An arginine on a strand of the target lay at the middle of the binding site, ringed by antibody side chains from both chains. The target was a lipocalin-like domain-containing protein from Flavobacterium, and the binder was an antibody Fv. All structures and binding effects described here were computed, not measured, and may be mistaken.

Target sequence: MKKIVIVFCILILTASCKSQNEDFTLIGKWKPIESTGSNGANKFTTKIEDGNEITFEKNNIVIDHLNNKGKYEFTGDSLHLVFDKEEFYYFCRTDKRNAKKMSLDPVNAEYQFICDEGCSTIYKKTE

Starting design: VH: QVQLVQSGAEVKKPGASVKVSCKAFGYTFTTYNIHWVRQAPGQGLEWVGWINPNSGDTNYAQKFQGRVTMTRDTSISTAYMELSRLRSDDTAVYYCARSEPIYEKFDIWGQGTMVTVSS VL: DIQMTQSPSSVSASVGDRVTIACRASESILRYLNWYQQRPGKAPQLLIYAAGYRGSGVPSRFSGSGSGTDFTLTINSLQPEDFATYYCQQDESSPFTFGGGTKLEIK

A model of the two together, with the target as the first chain:
């Protein structure tokens, strides 16, 4: 007896539509809005008013606030930036409820945290 | 002093409802999510759901969908969890805990509220 | 739902010992892994978040490691106040499930 098939399709559709519309993508322009850190006893959050924007384009191109071009790799939560004279490694933690926000947490080339108690720069997508 | 303070212990009969409160002190209530976690006697921790106090948006574990309602009153910095159609296996300590929107780490917990459901 | 499996379920150790507790996720949770300590009769307290960051005020004898599916909590130089139950939790996706716990008994 298969009487209830039509009813549950409506419910499934509603849930799926809401969750799929705000998928995260790194591609775009991002502005830093906050940084967080710790002095061993207390966690601090500092607002950033004139932060340096960063742009991620297709074909693995990253552009800094001075229009220097670099390359990036983004795999899972690991982000690697390579510019002419410098390399940067981050873990990128995404906000599942706001695809326009992310956290970049610095790590060294061996993917070890630089901050034992956490340090993060929070970015808002502007474009 | 950042803290979450919960309402007192409750004894209920099967079929009744219970509403537990969680009042926030020492921080901006609307900037953190509030989670509810329960622990039956001698058992582990079980996530029930969360509420965003700013928007009122909620998310419930499927096991509780249809029986749990999470609300808040931002004017008094208080979150609520209501569980209906109680049964004996709902007997547990119910905790509230806060988290940051990106990191769902529970850095501050309430003291817990014992809910006993007995026939 | 992502299942979290802890081992061992209990361990006895002496003050000064090094203790390692394992947590395994049923699918990759990247570094979305937290550790909590619960002393008898008390609410849980955050120890480690993002697999390896210590929570505020947590002693340096506690450390976390791992990514993907396999994670460990290490307690160096065990102290009497470390008698408690330890839980891992994933926060990669809802529901934010907990491991079954590891009870640490001090000899």
């Amino acid at each position: 007896m298969k009487k209830i098939v039509i009813v549950f399709c409506i419910l499934i559709l509603t849930a799926s539509c809401k969750s799929q519309n705000e998928d995260f993508t790194l591609i775009g322009k991002w502005k830093p809005i906050e940084s967080t850190g710790s002095n061993g006893a207390n966690k601090f959050t500092t607002k950033i008013e004139d932060g340096n924007e960063i742009t991620f384009e297709k074909n693995n191109i990253v552009i800094d606030h001075l229009n220097n071009k670099g390359k990036y790799e983004f795999t899972g939560d690991s982000l690697h930036l390579v510019f002419d004279k410098e390399e940067f490694y981050y873990f990128c933690r995404t906000d599942k409820r706001n695809a326009k926000k992310m956290s970049l947490d610095p790590v060294n080339a061996e993917y070890q945290f630089i901050c034992d108690e956490g340090c993060s720069t929070i970015y808002k997508k502007t474009e | 002093q950042v803290q979450l303070v919960q309402s007192g212990a409750e004894v209920k009969k099967p079929g009744a409802s219970v509403k537990v409160s969680c009042k926030a002190f020492g921080y901006t209530f609307t900037t953190y999510n509030i989670h509810w976690v329960r622990q039956a006697p001698g058992q582990g921790l079980e996530w029930v759901g969360w509420i965003n106090p700013n928007s009122g948006d909620t998310n419930y574990a499927q096991k509780f969908q249809g029986r749990v309602t999470m609300t808040r009153d931002t004017s008094i910095s208080t979150a609520y969890m209501e569980l209906s159609r109680l049964r004996s296996d709902d007997t547990a300590v119910y905790y509230c805990a806060r988290s940051e929107p990106i990191y769902e780490k529970f850095d501050i917990w309430g003291q817990g509220t014992m809910v006993t459901v007995s026939s | 739902d992502i299942q979290m499996t802890q081992s061992p379920s209990s361990v006895s150790a002496s003050v000064g010992d090094r203790v390692t507790i394992a947590c395994r996720a049923s699918e990759s949770i990247l570094r979305y892994l937290n550790w909590y300590q619960q002393r008898p009769g008390k609410a849980p307290q955050l120890l480690i978040y993002a697999a390896g960051y210590r929570g505020s005020g947590v002693p340096s004898r506690f450390s976390g490691s791992g990514s993907g599916t396999d994670f460990t909590l290490t307690i160096n130089s065990l102290q009497p106040e470390d008698f408690a139950t330890y839980y891992c939790q994933q926060d990669e996706s809802s529901p934010f499930t907990f491991g079954g716990g590891t009870k640490l008994e001090i000899k």

That arginine was R93. Binder residues are marked heavy or light, unmarked residues belong to the target, and numbering runs sequentially along each chain rather than by an antibody scheme. Each substitution was judged against the reference, the best design up to that point.

## Trial 1: light S94D

Light S94, in CDR-L3, had no lasting contact with the target. Following light S94D, the complex showed improved predicted binding, and this variant became the reference. The aspartate formed a salt bridge with R97, while heavy Y103 came to rest against S103. The gain probably came from giving an idle position a charge complementary to its neighbour.

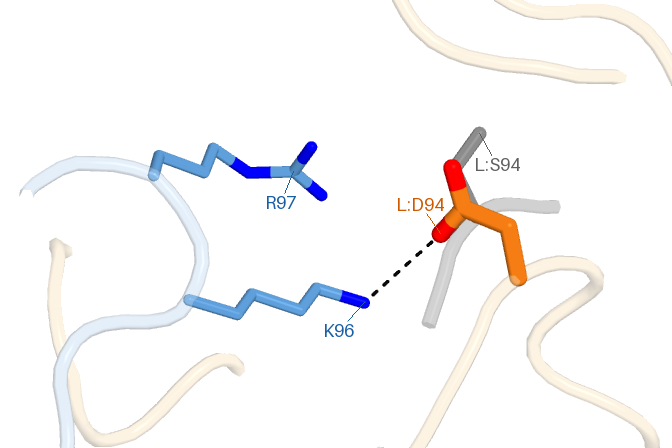
Light S94D beside K96 and R97, with the old side chain in gray, the new one in orange and target residues in blue. The close-ups each come from a single predicted structure, whose polar contacts are dashed; the text counts only contacts that most of the models share.

## Trial 2: heavy I102Y

Heavy I102, in CDR-H3, nestled among R93, T94, D95, M102, S103 and I122, with a backbone hydrogen bond to R93. Tyrosine at this position was predicted to disfavor binding strongly and was set aside. The variant could not be placed reliably on the target. A site suited to a compact, branched side chain may have lacked room for an aromatic ring.

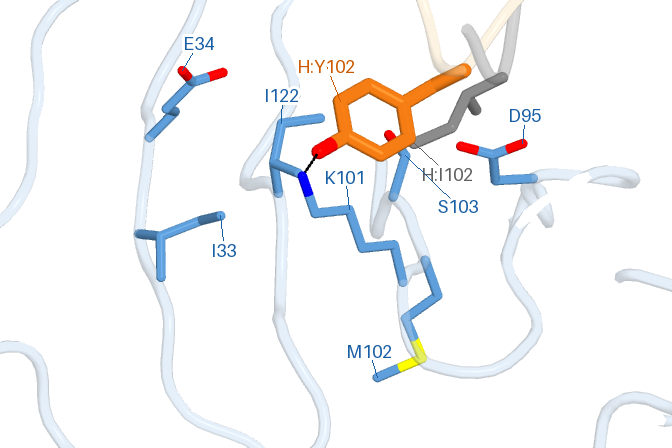
Heavy I102Y among D95, M102, S103 and I122.

## Trial 3: heavy D57E

Heavy D57, in CDR-H2, made no consistent contact. Engineered into the reference, heavy D57E roughly preserved modelled binding and was not carried forward. The glutamate only grazed S19, so its extra methylene apparently brought no useful partner within reach.

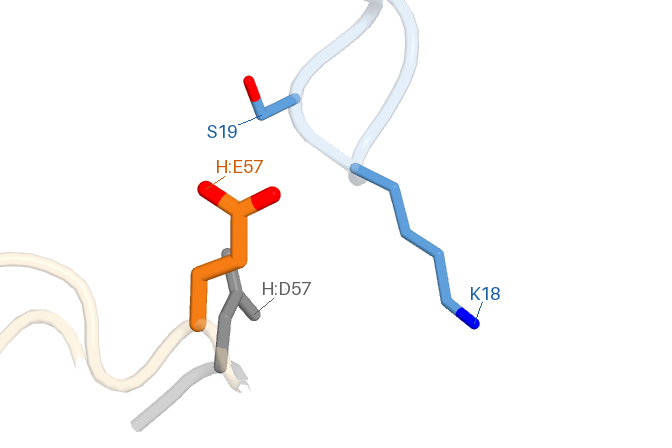
Heavy D57E near K18 and S19.

## Trial 4: light R31N

Light R31, in CDR-L1, formed a salt bridge with D77 and lay against F91. The model suggested that light R31N hindered recognition, so the arginine stayed. Asparagine made a backbone hydrogen bond with D77 but lost both earlier interactions, probably because it was short and neutral. New packing of light Y53 on C115 and light R54 on D116 did not compensate.

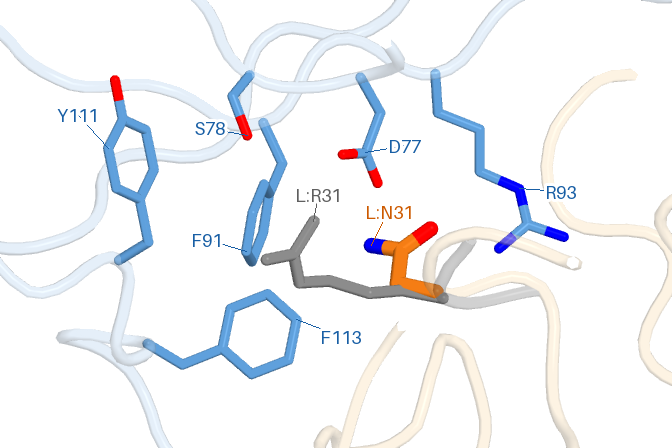
Light R31N with D77, F91, R93 and F113.

## Trial 5: light R54N

Light R54, in CDR-L2, paired its charge with D116 and E117, leaned on E117, and shared a main-chain hydrogen bond with D116. Following light R54N, the complex showed impaired computed binding, and the reference stood. The main-chain bond survived and light Y53 picked up C115, but the salt bridges disappeared, suggesting that this acidic loop preferred a cationic partner.

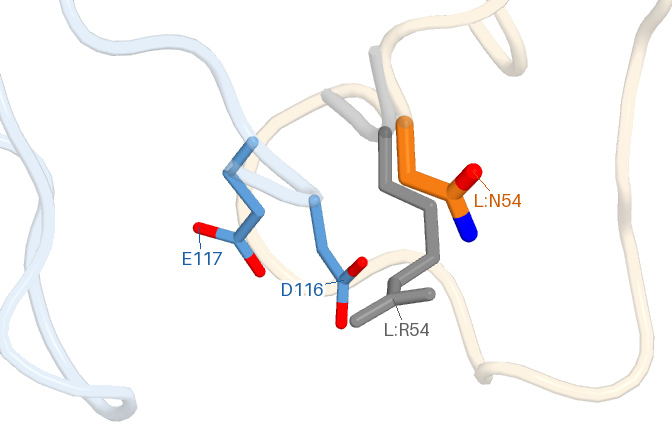
Light R54N beside D116 and E117.

## Trial 6: light S56D

Light S56, also in CDR-L2, brushed A41 and K43. Light S56D had an essentially neutral influence on predicted binding and was not retained. The aspartate did form a salt bridge with K43, so the contacts alone did not explain the result. An exposed ion pair can repay little more than the cost of shedding its water.

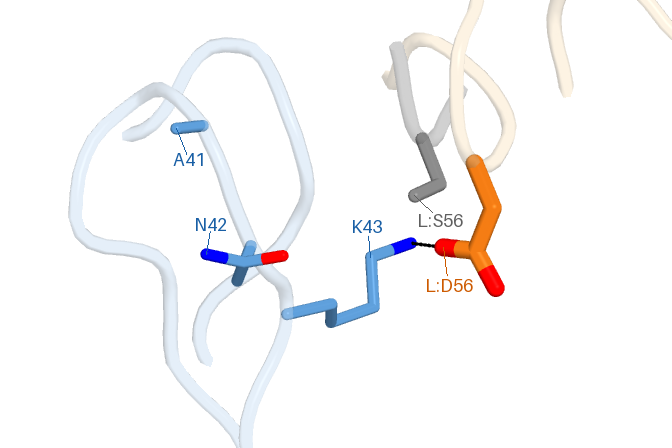
Light S56D near A41, N42 and K43.

## Trial 7: heavy E100Y

Heavy E100, in CDR-H3, formed a salt bridge with K43. Introduced into the reference, heavy E100Y greatly loosened modelled binding and was dropped. No dependable arrangement of the complex emerged. Lost charge pairing, added bulk or a disturbed loop could each have contributed.

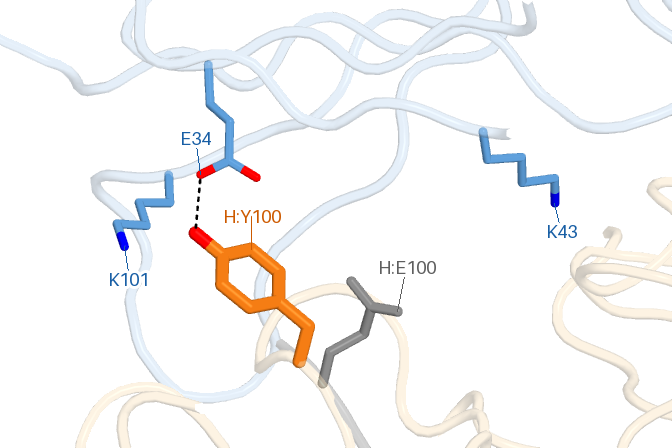
Heavy E100Y with E34, K43 and K101.

## Trial 8: light E92Y

Light E92, in CDR-L3, made only glancing contact with K96. The model suggested that light E92Y enhanced recognition, and the substitution joined light S94D in the reference. The tyrosine settled against Q20, and heavy E104 gained packing against K96. A broad ring probably offered more useful surface here than a scarcely engaged carboxylate.

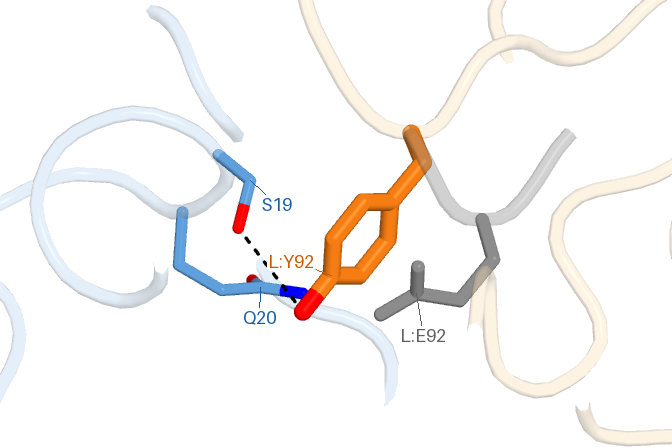
Light E92Y beside S19 and Q20.

## Trial 9: light Y53F

Light Y53, in CDR-L2, hydrogen-bonded to D105 and pressed against D105, F113, E117 and G118. Following light Y53F, predicted binding was severely impaired, and the tyrosine was kept. Phenylalanine preserved most of the packing but lost the bond to D105 and the contact with E117. Salt bridges from heavy E104 to K96 and from light R54 to E117 also vanished. Since only a hydroxyl had been removed, that group probably anchored the ring and helped position its surroundings.

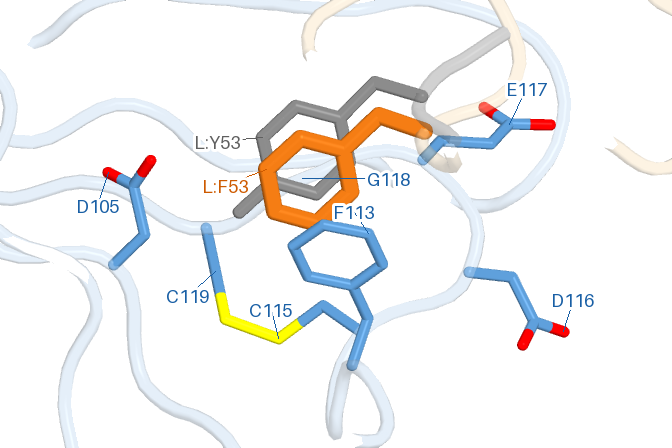
Light Y53F with D105, F113, E117 and G118.

## Trial 10: heavy Y103E

Heavy Y103, in CDR-H3, lay against R93 and S103 and hydrogen-bonded to S103 and D105. Heavy Y103E was computed to disfavor binding strongly, leaving the reference unchanged. The variant's placement was too uncertain for contacts to be assigned. Although glutamate might seem a natural partner for R93, it removed the ring and may have brought a repelling charge close to D105.

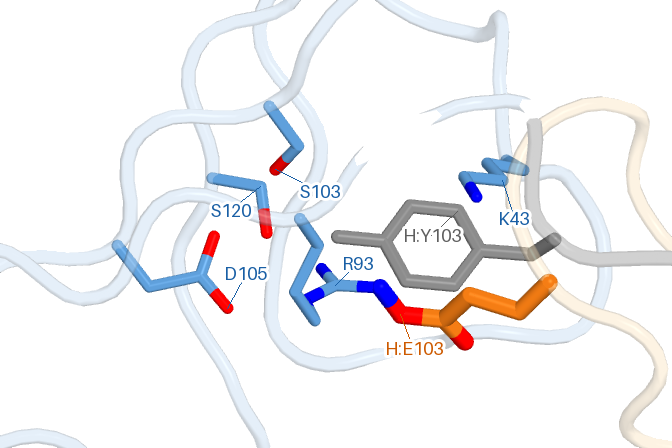
Heavy Y103E among R93, S103 and D105.

## Trial 11: light G52Y

Light G52, in CDR-L2, scarcely reached F113 and D116. Built into the reference, light G52Y tightened predicted binding and was carried forward. The ring met F113, and the tyrosine hydrogen-bonded to D116, although heavy E104 lost its packing against K96. Tyrosine apparently filled vacant space while suiting both an aromatic and an acidic neighbour.

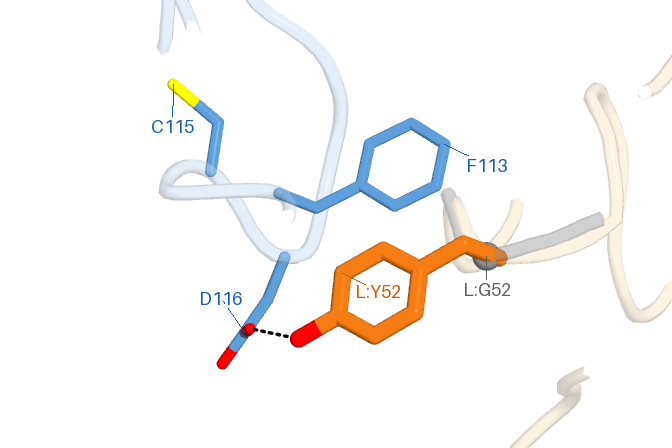
Light G52Y beside F113, C115 and D116.

## Trial 12: light Y32N

Light Y32, in CDR-L1, rested on R93 and hydrogen-bonded to the backbone of T94. The model suggested that light Y32N greatly hindered recognition, and it was discarded. Asparagine still touched R93 and even hydrogen-bonded to it, but the bond to T94 was gone. Heavy Y103 lost its hold on S103, while heavy I102 gained contact with T94. The longer aromatic side chain had probably braced the place where the two chains met the target.

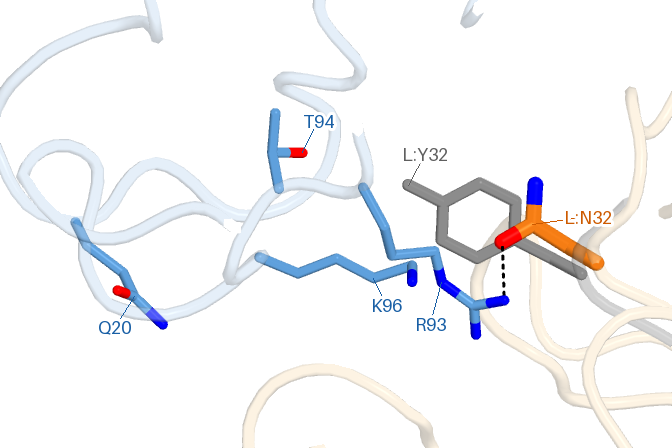
Light Y32N with R93, T94 and K96.

## Trial 13: heavy I102F

In the reference, heavy I102 touched R93, D95, M102, S103 and I122. Following heavy I102F, the complex showed much poorer predicted binding, so isoleucine remained. Phenylalanine kept those neighbours and added T94, K101 and a backbone hydrogen bond to R93. However, heavy Y103 parted from S103, and light D94 lost its salt bridge with R97. As with tyrosine here, the ring may have been too bulky, gaining local contacts at the expense of the wider fit.

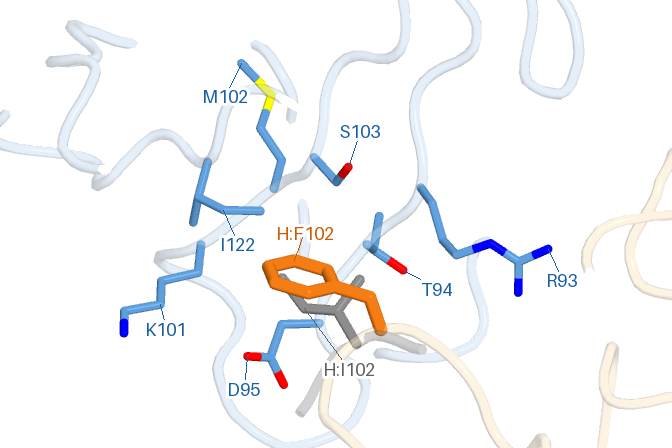
Heavy I102F among R93, D95, K101, M102 and I122.

## Trial 14: light L30G

Light L30, in CDR-L1, covered the loop residues G76 and D77. Light L30G strongly disfavored binding in the model and was not adopted. Glycine held no stable contact, so the likely cause was lost packing, perhaps compounded by a more flexible CDR.

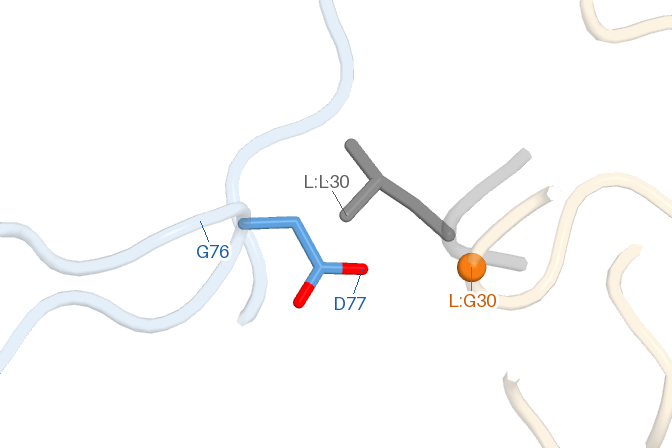
Light L30G beside G76 and D77.

## The final design and its site

The best design combined light S94D + light E92Y + light G52Y. It was predicted to bind far better than the start, with a confidently modelled interface.

Final design: VH: QVQLVQSGAEVKKPGASVKVSCKAFGYTFTTYNIHWVRQAPGQGLEWVGWINPNSGDTNYAQKFQGRVTMTRDTSISTAYMELSRLRSDDTAVYYCARSEPIYEKFDIWGQGTMVTVSS VL: DIQMTQSPSSVSASVGDRVTIACRASESILRYLNWYQQRPGKAPQLLIYAAYYRGSGVPSRFSGSGSGTDFTLTINSLQPEDFATYYCQQDYSDPFTFGGGTKLEIK

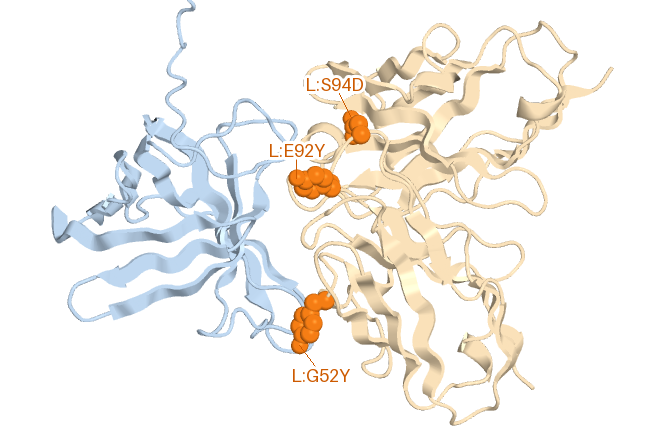
The whole final complex, with the target in pale blue, the binder in pale orange and the side chains of light Y52, Y92 and D94 as orange spheres.

The predictions favored a closely fitted core around R93: a compact aliphatic side chain at heavy 102, and tyrosines at heavy 103, light 32 and light 53 that both packed and hydrogen-bonded. Light D91 paired with R93 but was never varied. Around this core they favored leucine at light 30, arginines at light 31 and light 54 facing acidic loops, and aspartate at light 94 facing R97. Glutamate was preferred to tyrosine at heavy 100, although its salt bridge was absent from the final model.

The modelled gains came at underused positions, including light 52 and light 92, where tyrosines found surface to rest on. Changes that left an acid at heavy 57 or placed one at light 56 made little difference. The predictions argued against aromatic bulk at heavy 102, against replacing the charge-paired residues with neutral ones, and against stripping a ring, a hydroxyl or a hydrophobic side chain from a position already seated on the target.